Biochemist: The target is a TonB C-terminal domain-containing protein from Burkholderiales, possibly just one domain of it.

Its sequence is: MNRRTLCCTLAAAALLGGWSTGAIAGDAIDARAHFAHAVYSGSPDWVHDRQPQPLLRAVVVLRIRLHGDALRAEVMRYNDEQPEMLARALETVKRVRASDLPPEVRQRLTREGVIETWLFDRDGSFQVRTLAKPQRSA

The starting design, a 73-residue minibinder, is: SESEESESSETREMEFSFRGKRYRLTIRTLPDVGLKIVRIISLDPDDPTTYAFSVDKSDPDSTIKTVKEFLEN

Predicted structure:
Amino acid sequence: MNRRTLCCTLAAAALLGGWSTGAIAGDAIDARAHFAHAVYSGSPDWVHDRQPQPLLRAVVVLRIRLHGDALRAEVMRYNDEQPEMLARALETVKRVRASDLPPEVRQRLTREGVIETWLFDRDGSFQVRTLAKPQRSA
Amino acid sequence: SESEESESSETREMEFSFRGKRYRLTIRTLPDVGLKIVRIISLDPDDPTTYAFSVDKSDPDSTIKTVKEFLEN
């Protein structure tokens, strides 16, 4: 196999991580958005409608997986000095009704999970990164 | 001596084994929000994962129920 054929094959399938990376990225993006909206729907009183502030009270990163009918949170990052914000993020996950998620989203949560970031303002309200729009559309 | 983690007024912890795997359970009580943070920390070096749950502080059975449901599912 010459270099060009190998490069075309790897480019079409992406490099060694491409098959799993492409599939994971595509599925995670759709499932992440559905899960993020479910978080907002379950805890509307804790969600603010402003842009995330430059100086956050806390950042909580959770990986969410579905096991049977239960959502589980793997803690990837939190501010130890702000445990109430971790507790609030976990509460917002608990308030998501997994039965309200589309079957495809539930399958992706079971298989890969989704990683979401809670951006807490000083008053304890939050937005999640998935729904916090960037400055420019890209 | 007095800086030992087991003497934190808001945090309790213990270790246990389930199906040949080691875990650390930590329970941090947050009076101001009426919640507890229950963390189940896998001590398996091949899978060092921390799971966390919020439970209502006023429900004395909720912590045990949460841990049992995690281990069984």

How does it sit?

Structural biologist: All the structures and binding changes here come from computation, not measurement. The binder's fourth strand pairs with a target strand, with backbone hydrogen bonds from Thr50 to the target's Val75 and from Ala52 to its Ala73. Alongside, the binder's Leu30, Leu35, Ile37 and Ser54 lie against the target's helical surface, from Pro83 to Lys94.

Biochemist: How would you classify the variant with binder leucine 30 to serine and alanine 52 to methionine?

Structural biologist: As strongly affinity-reducing, by prediction. Leu30 rests on the target's Pro83 and Glu84, and Ala52 on its Leu90, but the variant has no reliable placement. Serine removes nonpolar surface and methionine may crowd the paired strands, so either could be responsible.

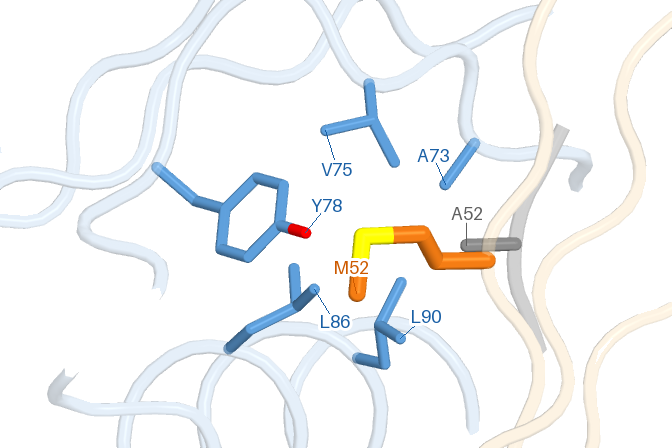
Alanine 52 to methionine, overlaid on the earlier pose near target Ala73, Val75 and Leu90, with the old side chain gray, the new one orange and target residues blue. Dashes in these pictures mark polar contacts in a single prediction; some don't hold up in repeat predictions, and the text doesn't count them.

Biochemist: Does valine 55 to alanine gain binding?

Structural biologist: No, a large loss is predicted, with no dependable pose. Val55 only grazes the target's Lys94, so its contacts don't explain this. It may support the binder's own fold.

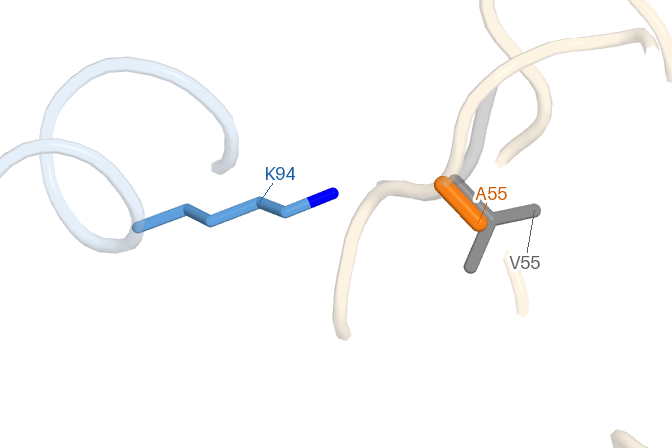
Valine 55 to alanine, with target Lys94.

Biochemist: With alanine 52 to valine and glutamate 69 to glutamine, would the binder hold on more firmly?

Structural biologist: No, far less firmly in the prediction, and its position becomes uncertain. Glu69, in the binder's helix, hardly reaches the target's Arg72. A branched valine might fit poorly against the target's Leu90, but the mutations can't be separated.

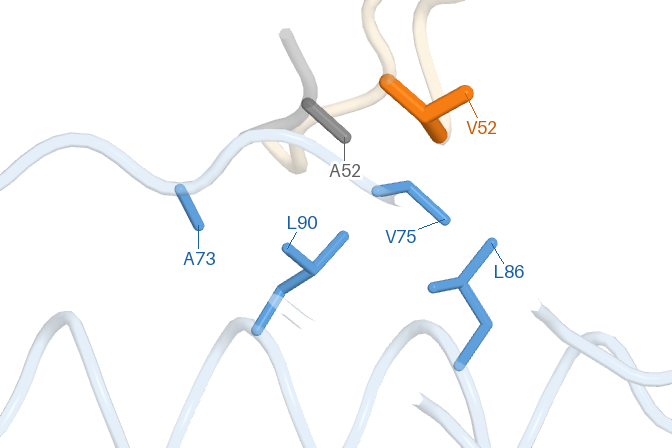
Alanine 52 to valine, with target Ala73, Val75, Leu86 and Leu90.

Biochemist: Is binding tighter or looser with threonine 49 to lysine?

Structural biologist: Tighter, as modelled. Like the threonine, this fourth-strand lysine lies against the target's Glu74. Its positive charge may suit that acidic neighbour, though no salt bridge appears and it also approaches the target's like-charged Arg65. Lys49 joins the working design.

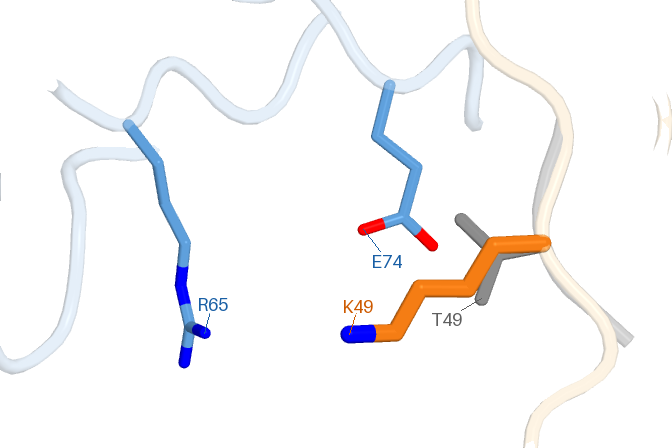
Threonine 49 to lysine, with target Arg65 and Glu74.

Biochemist: Against that working design, where does leucine 30 to phenylalanine fall?

Structural biologist: It is predicted to reduce affinity sharply. Leucine, on the second strand, fits against the target's Pro83 and Glu84, whereas phenylalanine yields no convincing complex. Both are hydrophobic, so shape probably matters here.

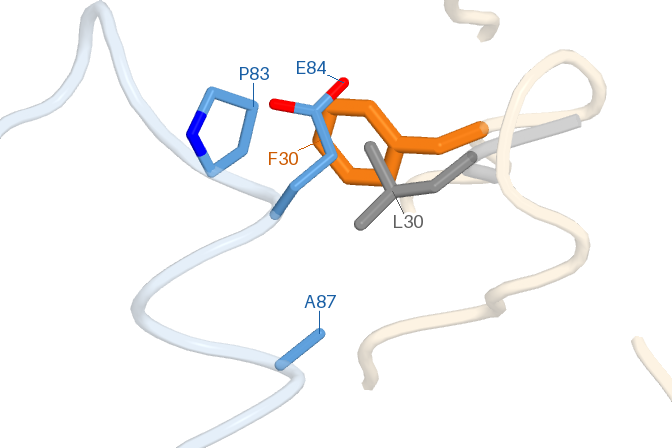
Leucine 30 to phenylalanine, overlaid on the earlier pose near target Pro83, Glu84 and Ala87.

Biochemist: Is there a gain from valine 33 to tyrosine with alanine 52 to isoleucine?

Structural biologist: No, computed binding drops steeply and no pose is trustworthy. Val33 sits in a loop touching the target's Glu84, and Ala52 faces its Leu90. Either larger side chain could obstruct docking.

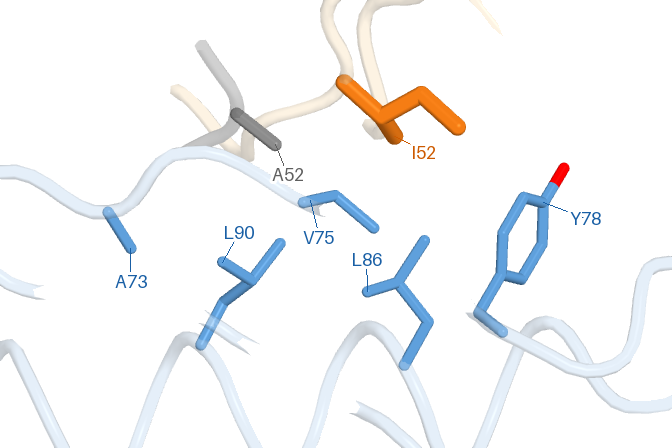
Alanine 52 to isoleucine, with target Ala73, Val75, Leu86 and Leu90.

Biochemist: Would leucine 30 to asparagine give a firmer hold?

Structural biologist: No, a much weaker one is expected, without a settled pose. Asparagine is near leucine's size but polar, and probably covers the target's Pro83 ring poorly. Together with phenylalanine, it suggests this site needs both leucine's shape and its nonpolar character.

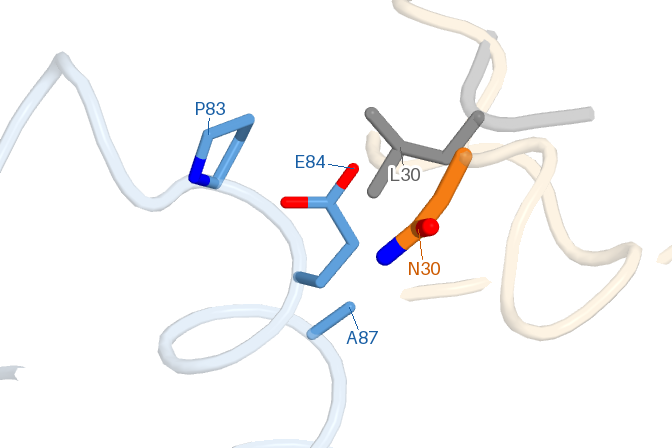
Leucine 30 to asparagine, overlaid on the earlier pose near target Pro83, Glu84 and Ala87.

Biochemist: Does threonine 50 to asparagine tighten or loosen binding?

Structural biologist: It loosens predicted binding. The backbone hydrogen bond to the target's Val75 survives, but Leu30 and Lys49 lose their hold on the target's Glu84 and Glu74, respectively. Threonine's branched side chain favors strand geometry, so it may keep this edge aligned.

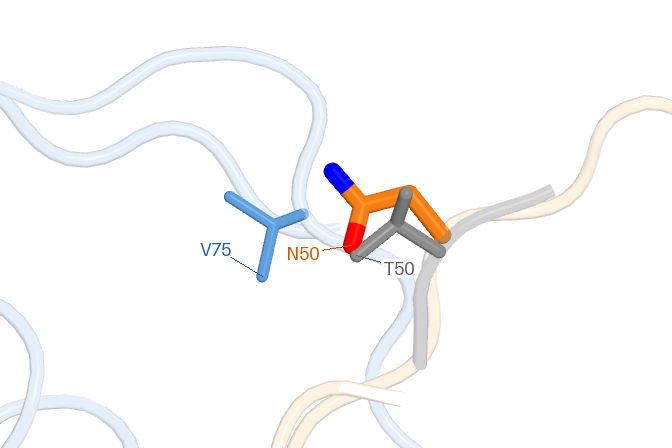
Threonine 50 to asparagine, with target Val75.

Biochemist: How do you classify isoleucine 37 to leucine with tyrosine 51 to valine?

Structural biologist: As affinity-reducing in the model. On the third strand, Leu37 keeps the target's Pro83 and Leu86 but misses Ala87, which isoleucine reaches. Tyr51 now leans on the target's Glu74, while valine only brushes Ala73 and Glu74. The binder's Phe70 also loses a backbone hydrogen bond to the target's Arg72. Both mutations thin the packing, so neither takes sole blame.

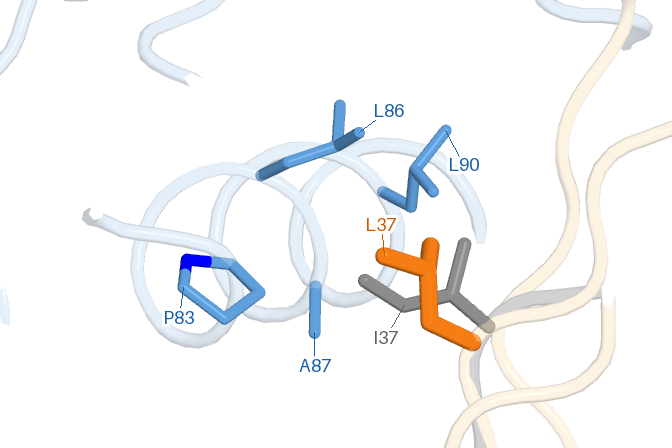
Isoleucine 37 to leucine, with target Pro83, Leu86, Ala87 and Leu90.

Biochemist: Should serine 54 to aspartate count as a gain of binding?

Structural biologist: No, as a large predicted loss, with no credible pose. Serine nestles against the target's Leu90 and Glu91, hydrogen-bonding to Glu91 and, through backbone, to Lys94. Aspartate would put a negative charge beside that glutamate, in what may be a tight space.

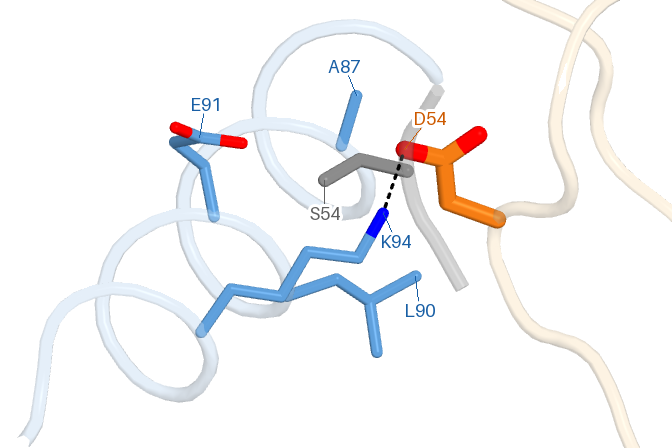
Serine 54 to aspartate, with target Leu90, Glu91 and Lys94.

Biochemist: Would leucine 30 to phenylalanine with tyrosine 51 to asparagine grip more firmly?

Structural biologist: No, far less firmly, by prediction, and in a different pose. Position 30 leaves the target's Pro83 and Glu84 for Arg77, while position 51 leaves the target's Glu74 and hydrogen-bonds to Glu81. Phe30 is already disruptive alone, so this says little about Asn51.

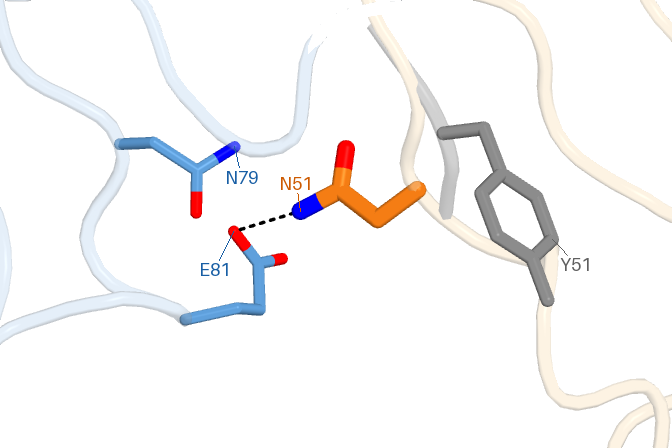
Tyrosine 51 to asparagine, with the old binder overlaid on the new pose near target Asn79 and Glu81.

Biochemist: Tighter or looser with arginine 39 to valine?

Structural biologist: Looser, the model says. Arginine reaches from the third strand to hydrogen-bond with the target's loop residue Tyr78, while valine makes no lasting contact. Leu35 picks up the target's Ala87, but Ser54 stops packing against its Glu91. Length and a polar tip seem useful at 39.

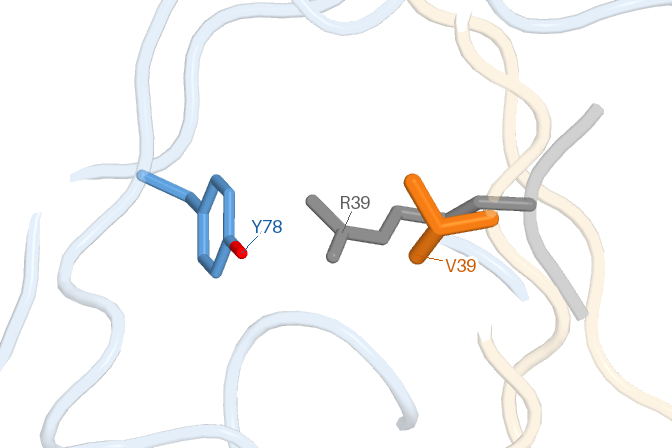
Arginine 39 to valine, with target Tyr78.

Biochemist: Which class does alanine 52 to tyrosine belong in?

Structural biologist: Strongly affinity-reducing, as computed. The backbone bond to the target's Ala73 stays, and the ring touches its Val75 and Leu86 as well as Leu90. But Thr50 loses its backbone bond to the target's Val75, and Leu30 and Lys49 slip off the target's Glu84 and Glu74. The extra bulk appears to wedge the strands apart.

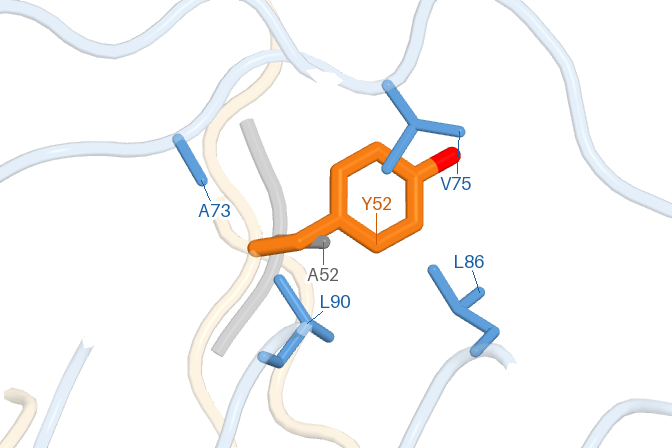
Alanine 52 to tyrosine, with target Ala73, Val75, Leu86 and Leu90.

Biochemist: Does arginine 28 to histidine with alanine 52 to glycine gain binding?

Structural biologist: Yes, it is predicted to. On the second strand, His28 stays against the target's Pro83 but gives up arginine's salt bridge to Asp80. Gly52 keeps the backbone bond to the target's Ala73 and no longer touches Leu90. Meanwhile, Thr50 settles against the target's Val75, and Leu35 against its Ala87. Removing the methyl may let the surfaces close, although neither mutation is isolated. Both enter the working design.

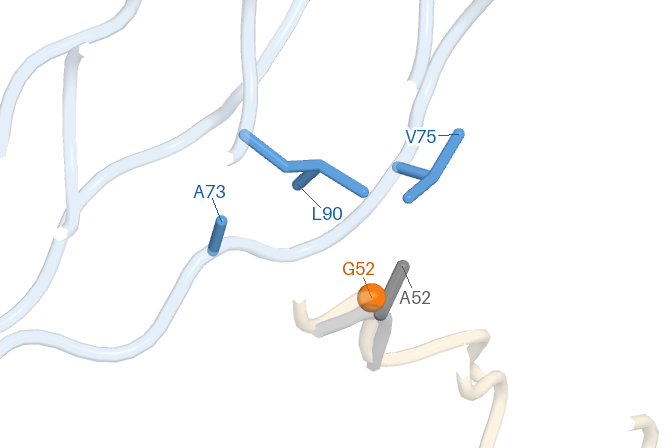
Alanine 52 to glycine, with target Ala73, Val75 and Leu90.

Biochemist: Would leucine 35 to alanine with asparagine 73 to aspartate firm up that design's hold?

Structural biologist: No, the predicted hold is far weaker, with no well-defined pose. Leu35, on the third strand, covers the target's Ala87 and Glu91, while the binder's terminal Asn73 just skims the target's His67 and Arg72. Losing leucine's packing seems the likelier cause, but the added charge could contribute.

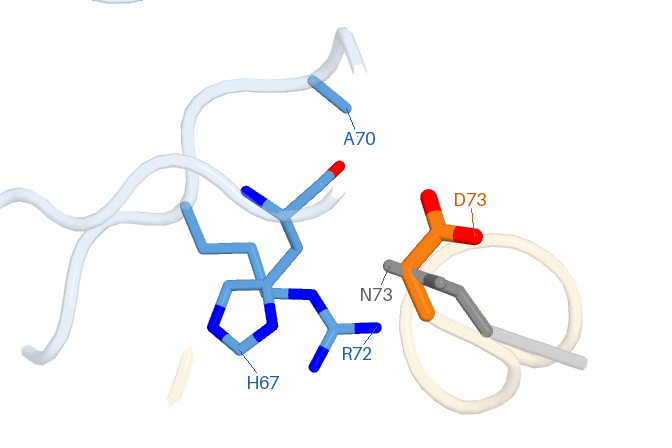
Asparagine 73 to aspartate, overlaid on the earlier pose near target His67, Ala70 and Arg72.

Biochemist: Does tyrosine 51 to phenylalanine bind more tightly or more loosely?

Structural biologist: Neither; predicted binding is about the same. Either ring lies against the target's Glu74, so the hydroxyl seems dispensable. The working design keeps tyrosine.

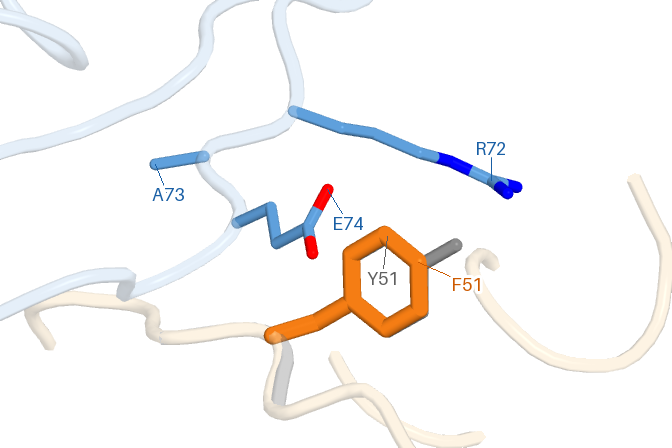
Tyrosine 51 to phenylalanine, with target Arg72, Ala73 and Glu74.

Biochemist: And how would you classify serine 54 to tyrosine?

Structural biologist: As heavily affinity-reducing in the prediction, with no reliable docking. The ring probably can't fit where serine meets the target's Leu90, Glu91 and Lys94. Like aspartate, it is larger than serine and may upset those hydrogen bonds.

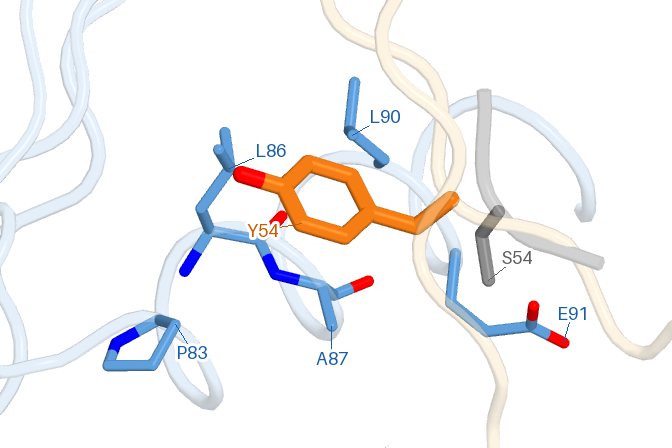
Serine 54 to tyrosine, overlaid on the earlier pose near target Ala87, Leu90 and Glu91.

Biochemist: Which design is best overall?

Structural biologist: The one carrying arginine 28 to histidine, threonine 49 to lysine and alanine 52 to glycine. It is predicted to bind far better than the start, with a confidently modelled interface.

Its sequence is: SESEESESSETREMEFSFRGKRYRLTIHTLPDVGLKIVRIISLDPDDPKTYGFSVDKSDPDSTIKTVKEFLEN

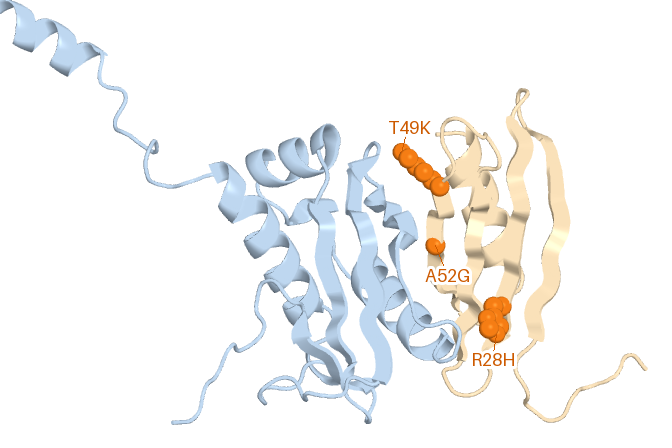
The whole final complex, with the target pale blue, the binder pale orange and side chains that differ from the start as orange spheres.

Biochemist: So what does this target want from a binder?

Structural biologist: The predictions favor close strand pairing with the target's Ala73 and Val75. That suggests a strand-forming threonine at binder position 50 and very little side chain at 52, where the best design has glycine alongside His28. Lysine at 49 and an aromatic ring at 51 suit the target's Glu74.

Against the target's helical surface, they favor aliphatic side chains: Leu30 over Pro83 and Glu84, Ile37 over Pro83, Leu86 and Ala87, and Leu35 over Ala87 and Glu91, though only Leu30 is varied alone. The binder's small Ser54 and long Arg39 supply hydrogen bonds to the target's Glu91 and Tyr78.

The predictions disfavor bulk at 52 or 54, negative charge at 54, a polar or aromatic residue at 30, and trimming Arg39 or Val55, even though that valine scarcely meets the target.